# Mutations in a minibinder against Actinomyces S-adenosylmethionine decarboxylase

The target was S-adenosylmethionine decarboxylase from Actinomyces.

Target sequence: MDFAEVWTVSYRLSGARPDLLNDLPTVRRALQDSAQAAGLHVLSCAHHTFTPQGVSLALILSESHLAAHTWPEAGGAYVTATSCSPASKEAVTAVADVLTRAFDAQEVTSTVVSL

Starting binder sequence: MSEENAEIIRIKAVWSKDGKVYPVELYFARAKNKKEAEEVIDYLRREAEKKGKKLFVLVFEGPNGQYVIEAILI

Modelled complex:
Amino acid sequence: MDFAEVWTVSYRLSGARPDLLNDLPTVRRALQDSAQAAGLHVLSCAHHTFTPQGVSLALILSESHLAAHTWPEAGGAYVTATSCSPASKEAVTAVADVLTRAFDAQEVTSTVVSL
Amino acid sequence: MSEENAEIIRIKAVWSKDGKVYPVELYFARAKNKKEAEEVIDYLRREAEKKGKKLFVLVFEGPNGQYVIEAILI
Repeated sequence: MDFAEVWTVSYRLSGARPDLLNDLPTVRRALQDSAQAAGLHVLSCAHHTFTPQGVSLALILSESHLAAHTWPEAGGAYVTATSCSPASKEAVTAVADVLTRAFDAQEVTSTVVSL
Repeated sequence: MSEENAEIIRIKAVWSKDGKVYPVELYFARAKNKKEAEEVIDYLRREAEKKGKKLFVLVFEGPNGQYVIEAILI
């Protein structure tokens, strides 16, 4: 039995601080704070750090996951929140605010996609 | 095919909905170019067919022609 729909909110970060984007603890905390802002409970975490720089990190939640993919050299990142249910507008806004502050981003834009 | 295989992070997880439990496989990959991204997606399609699962894929274009692939087999 498969889910009929999967939803993703994609956050595109621009003008973020390269040193924060390349700091694994910072990326982990940003996603943990995002999960808390969305009222979601974190179960586990996985990551990969790239040479010469950049981070991919995923937080596993009971009904969803959050993922971050950073390019410090471009001052940019994508963060995705993927779930079997659409996110509320309040949750989308709250996460964008967390990410803005976590990375000192100049812009965070969001897009909702049904897979 | 590029000389380096894309690194694929695979995570087994469990999603619950309406009191039912669904095992899911989550995949996260960064590909250095479009060809490598296509190879990752082809691999994921074959995995989904082999396991009789649905495949949901997101592809993001990063800087310098790189791609990020996020996928769910459920």

Every structure and binding effect described here is a prediction model's estimate, presumably reasonable but never measured.

## The sheet around target His65 and His69

Candidate 1 introduced Leu58Asn and Ile72Leu into the starting binder, where Leu58 lay against target Thr8 and Leu115, and Ile72 against target His65. Predicted affinity was essentially unchanged, and the starting design remained the running best. Asn58 kept only the Leu115 contact, while Leu72 shifted to target Val6, suggesting some latitude at both positions.

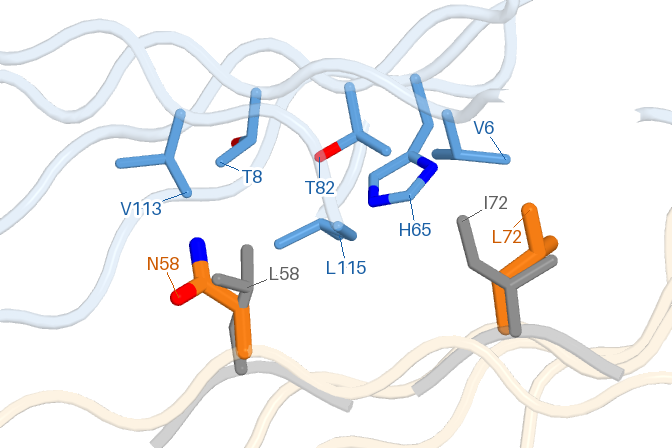
Leu58Asn and Ile72Leu near target Val6, Thr8, His65 and Leu115, with old side chains in gray, new ones in orange and target residues in blue. These views use one predicted model apiece and draw its polar contacts as dashes; the text goes by what most predictions agree on, which may be fewer bonds.

Candidate 2 combined Glu70Tyr with Ile74Ala. Glu70 had rested against target His69 and Thr80, hydrogen bonding to both, and Ile74 had touched target Phe3. The pair underperformed badly in silico and was dropped. Ala74 still reached Phe3, but Tyr70 exchanged its hydrogen bonds for contact with target Ala67, and binder Arg30 and Gln66 lost hold of target Trp71. Removing a well-paired carboxylate was the likelier cause.

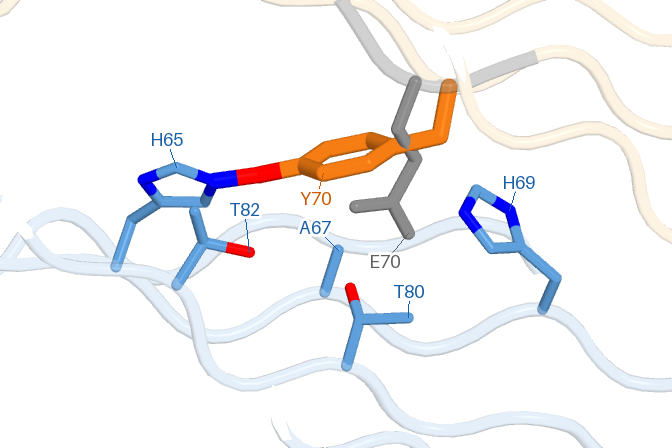
Glu70Tyr beside target Ala67, His69 and Thr80.

In candidate 3, Glu61Pro and Gly62Ala replaced strand 3 residues that only grazed target Tyr78 and Trp71, respectively. The prediction put it about level with the running best, so neither was kept. Pro61 made a backbone hydrogen bond to Tyr78 and Ala62 settled against Trp71, but these added contacts brought no evident benefit.

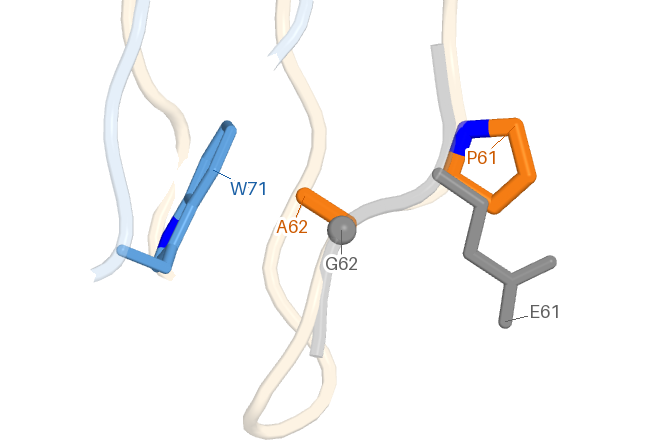
Gly62Ala and Glu61Pro with target Trp71.

Candidate 4 paired Leu26Ile, at a strand 2 residue touching target His65, with Glu70Tyr, at the partner of target His69 and Thr80. Predicted affinity decreased sharply, and both were discarded. Ile26 retained its contact, and Tyr70 this time hydrogen bonded to target His65 and Thr82. Binder Arg30 and Gln66 again parted from target Trp71. New hydrogen bonds apparently could not substitute for those of the glutamate.

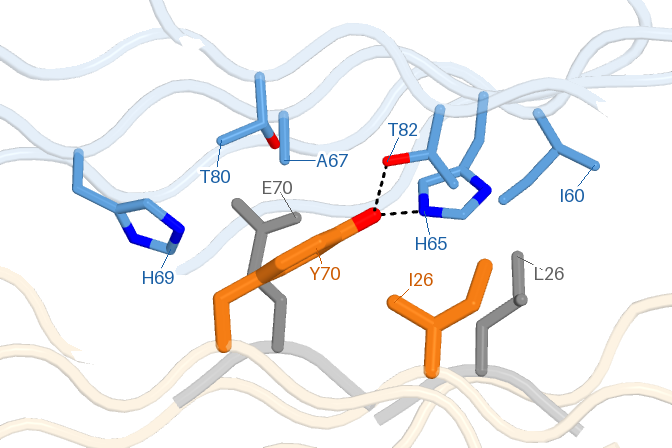
Glu70Tyr and Leu26Ile among target His65, His69, Thr80 and Thr82.

## The binder's first two strands

Candidate 5 carried Glu7Asn in the N-terminal loop and Ile9Met on strand 1. Both original residues met target His48, Glu7 through a hydrogen bond and Ile9 through packing. It outperformed the starting design in silico and became the running best. Asn7 gave up the hydrogen bond and merely brushed target Phe50, whereas Met9 spread across target His47, His48 and Ser56. A long, flexible side chain may suit this patch, although the two mutations were not separated.

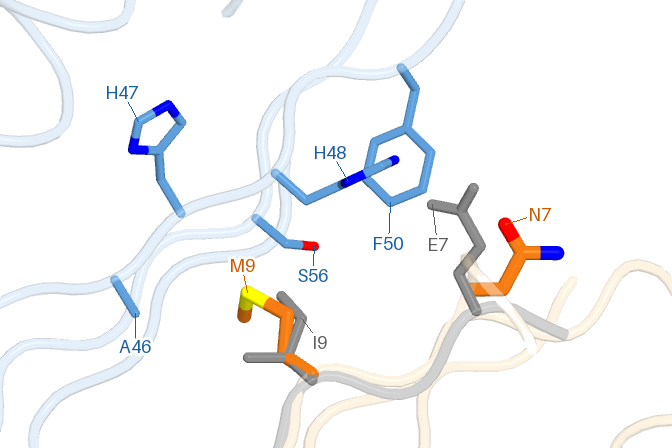
Ile9Met and Glu7Asn near target His47, His48, Phe50 and Ser56.

Met9Ile and Leu26Gly made up candidate 6, altering the residue on target His47, His48 and Ser56 and the one on target His65. It came out behind in the prediction and was set aside. Ile9 reached the same residues as methionine had, so the wider contact did not require methionine. Gly26 had no stable target contact. Losing the leucine's nonpolar surface, and putting a flexible glycine in a strand, plausibly explained the decline.

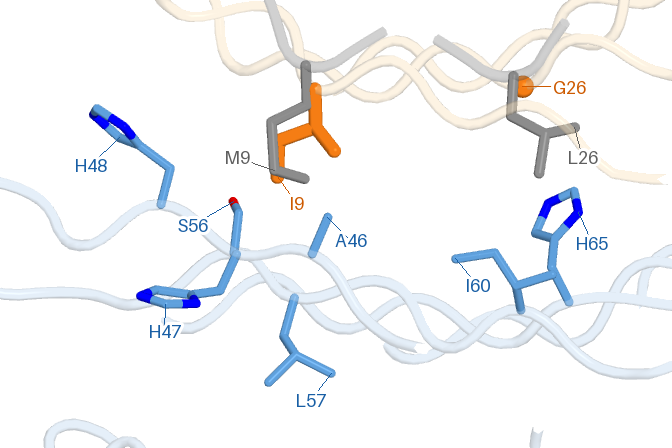
Met9Ile and Leu26Gly with target His47, His48, Ser56 and His65.

Candidate 7 contained Ile11Trp and Phe28Leu. Ile11 had sat against target Ala46 and Ile60, while Phe28 covered target Ala58, His65, Ala67 and His69. The combination was computed to be unfavorable and was not retained. Trp11 moved from Ala46 to Ala58, and Leu28 held only Ala67 and His69. Extra bulk at position 11 seemingly did not make up for the missing ring at 28, though either mutation could have been responsible.

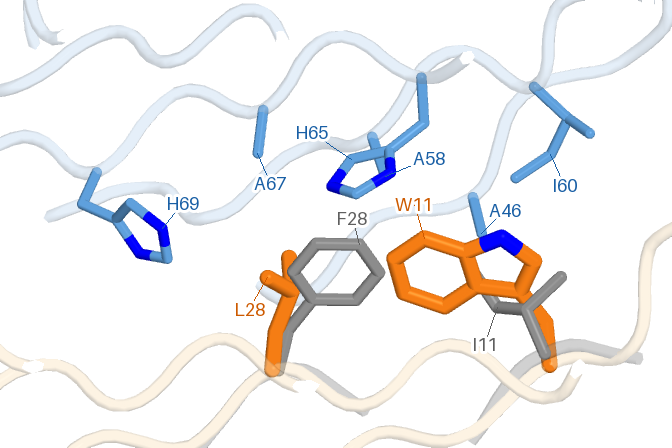
Phe28Leu and Ile11Trp against target Ala46, Ala58, Ile60, His65, Ala67 and His69.

## The sheet from target Thr80 to Leu115

Candidate 8 joined Ala6Ser, at a loop residue in faint contact with target His48, to Glu70Met, at the residue hydrogen bonded to target His69 and Thr80. It fell far behind the running best in the prediction and was rejected. Ser6 made no lasting contact, and Met70 touched only target Thr82. Methionine resembles glutamate in length but lacks its strong hydrogen bond acceptors, which again pointed to the carboxylate.

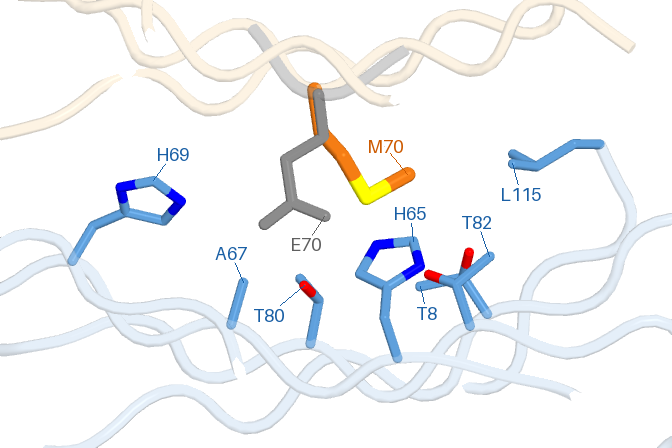
Glu70Met near target His69, Thr80 and Thr82.

Candidate 9 tested Pro63Ile and Ile72Met. Pro63 had nestled against target Trp71 and Ala74, and Ile72 against target His65. The pair was computed to be roughly neutral, leaving the running best in place. Ile63 preserved the proline's contacts, added target Gly76 and formed a backbone hydrogen bond to Trp71, while Met72 turned to target Val6. Both sites appeared to accept another nonpolar residue.

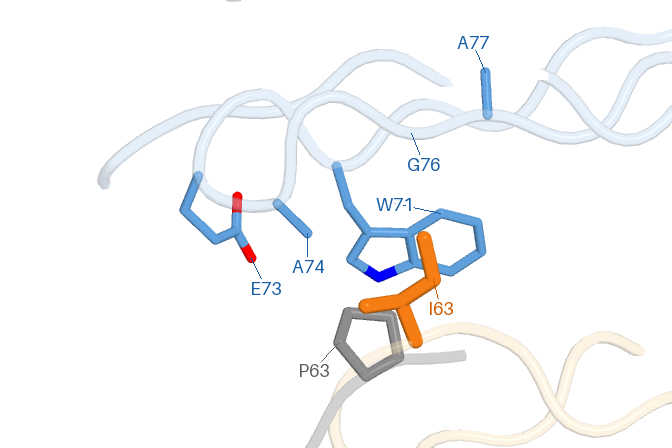
Pro63Ile beside target Trp71, Ala74 and Gly76.

In candidate 10, Leu26Val shortened the residue on target His65, and Phe60Tyr added a hydroxyl to the ring lying on target Ser10, Tyr78 and Thr80. Predicted affinity decreased, and neither was carried forward. Val26 still touched His65, while Tyr60 lost Ser10 and gained no hydrogen bond to the target. An unpaired hydroxyl or thinner packing at position 26 may have been the cost.

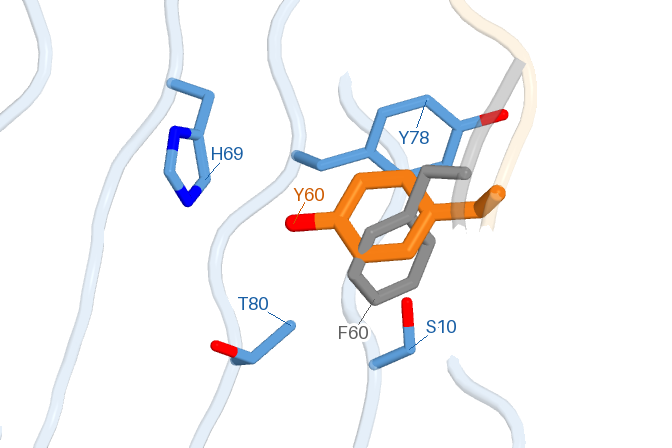
Phe60Tyr with target Ser10, Tyr78 and Thr80.

Candidate 11 brought in Arg10Tyr on strand 1 and Val57Met on strand 3. Arg10 had no persistent target contact, and Val57 only skimmed target Leu115. The candidate came out ahead in the prediction and became the running best, keeping Asn7 and Met9. Tyr10 stayed clear of the target and Met57 remained marginal, so the contacts did not explain the gain. An effect on the binder's own fold was one possibility.

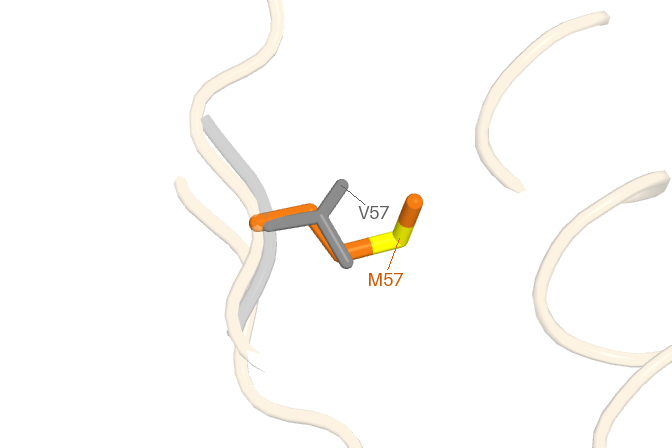
Val57Met, with no target residue close enough to be drawn.

Candidate 12 consisted of Phe28Tyr and Asn64Glu. Phe28 now lay on target Ala58, His65 and Ala67, and the loop residue Asn64 hydrogen bonded to target Glu73. It underperformed the running best in silico and was dropped. Tyr28 added a hydrogen bond to His65 and contact with target His69, but Glu64 disengaged. Repulsion between Glu64 and Glu73 was a reasonable explanation, although a penalty for burying the tyrosine hydroxyl could not be excluded.

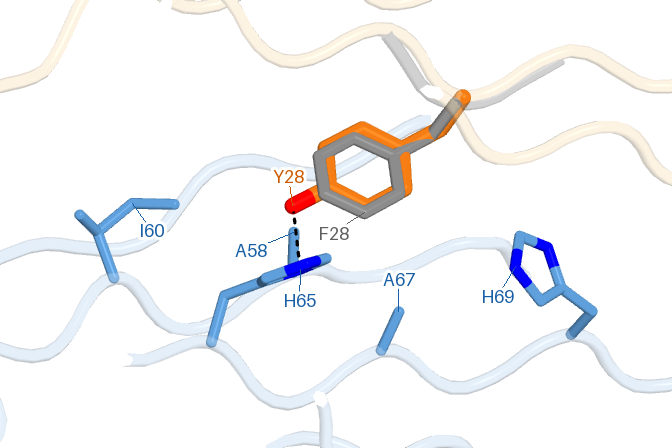
Phe28Tyr among target Ala58, His65, Ala67 and His69.

## The edges of the interface

Candidate 13 made the mutations Ala6Tyr and Ser16Glu. Ala6 had lightly touched target His48, and Ser16 shared a main-chain hydrogen bond with target Ser62. Predicted affinity held about steady, so the running best stood. Tyr6 found no regular partner, and Glu16 kept the bond to Ser62, as might be expected for an interaction made through the backbone.

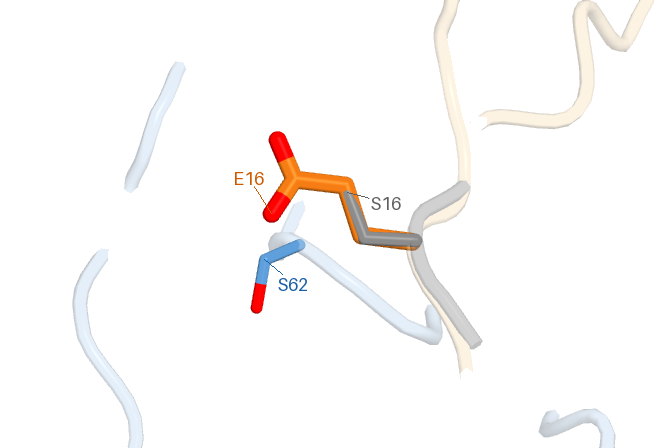
Ser16Glu next to target Ser62.

Candidate 14 combined Phe56Tyr, at a ring contacting target Ala4, Val6 and Leu115, with Ile72Val, at the residue on target His65. It performed much like the running best in silico and was not adopted. Tyr56 lost Ala4 but hydrogen bonded to the backbone of target Phe3, while Val72 had only glancing contact with target His65 and Thr82. Small gains and losses may have cancelled.

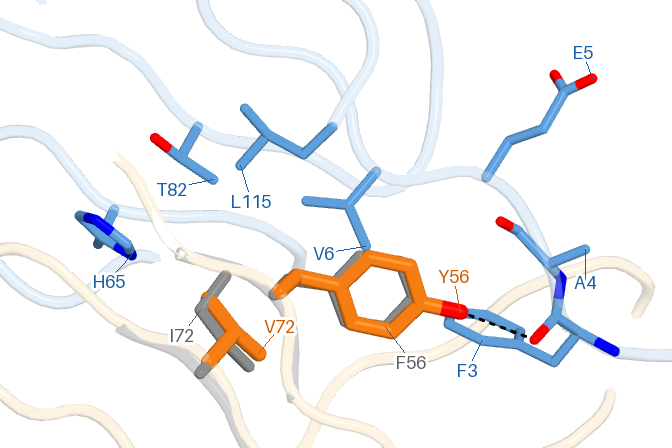
Phe56Tyr and Ile72Val near target Phe3, Ala4, Val6, His65 and Leu115.

Candidate 15 introduced Glu3Leu in the N-terminal loop and Tyr43Trp in the helix, where neither original residue consistently touched the target. The computed effect was negligible, and the running best was retained. The replacements also stayed off the target, which probably accounted for the lack of change.

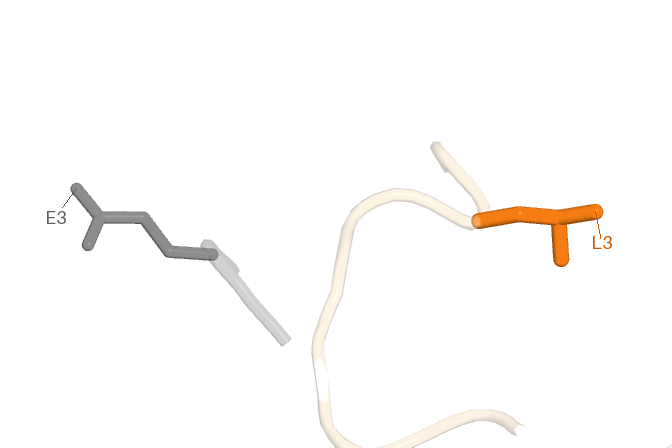
Glu3Leu, with the old binder laid onto the new pose and no target residue close enough to be drawn.

Candidate 16 paired Pro63Asp with Val68Thr. Pro63 had rested on target Trp71 and Ala74, and Val68 on target His69 and Trp71. The pair was computed to be strongly unfavorable and was discarded. Asp63 abandoned the proline's contacts for a salt bridge with target Arg12, while Thr68 kept the valine's partners. Making the surface around Trp71 more polar probably cost more than the salt bridge returned, but each mutation's share was unknown.

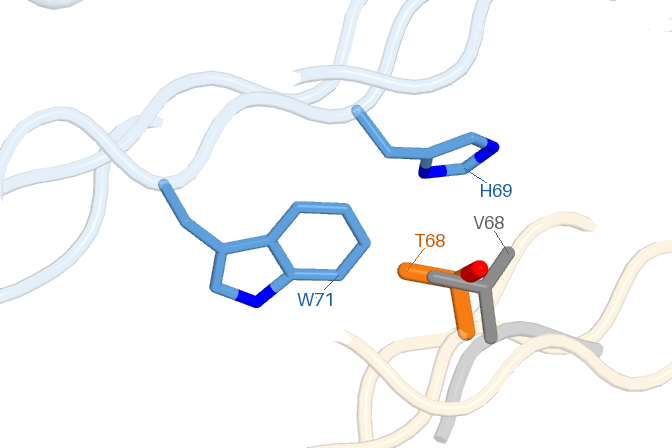
Val68Thr against target His69 and Trp71.

## The complex as a whole

The best design overall was candidate 11, carrying Glu7Asn, Ile9Met, Arg10Tyr and Val57Met. It outperformed the starting design in silico, and its interface was modelled with confidence.

Final binder sequence: MSEENANIMYIKAVWSKDGKVYPVELYFARAKNKKEAEEVIDYLRREAEKKGKKLFMLVFEGPNGQYVIEAILI

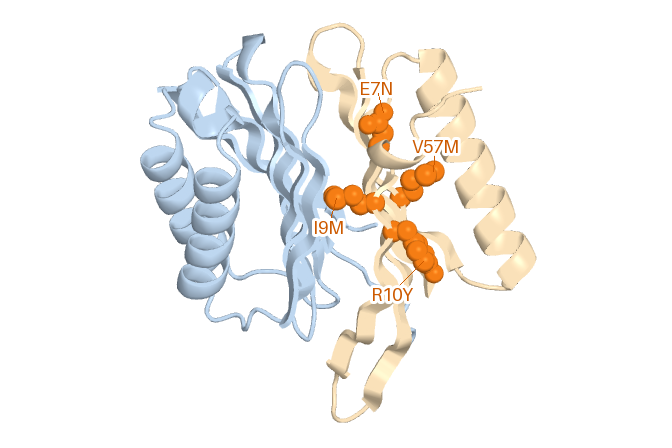
The final complex, with the target in pale blue, the binder in pale orange and side chains that differ from the start as orange spheres.

## What the target wants from a binder

The predictions favored a largely nonpolar binder sheet with a few well-placed polar groups. The clearest preference was for Glu70, hydrogen bonded to target His69 and Thr80, since every candidate replacing it fell far behind. Around target Trp71, they favored nonpolar residues at binder positions 63 (proline or isoleucine) and 68 (valine), alongside hydrogen bonds from binder Arg30, Gln66 and Asn64.

The preferred sheet also retained Ile11, Leu26, Phe28 and Phe60, although these were only changed in pairs. Binder Trp15 and Lys17, never mutated, covered the target's loops near Phe3 and Cys84. The predicted gains came from Asn7 with Met9, near target His48, and from Tyr10 with Met57, largely outside the interface. Binder positions 16, 56, 58 and 72 tolerated the substitutions tried.

The predictions argued against removing the carboxylate at position 70, making 63 and 68 polar together, shrinking 26 or 28, and placing an acid opposite target Glu73. A new hydrogen bond or salt bridge was no guarantee of higher predicted affinity, especially when it displaced an existing interaction.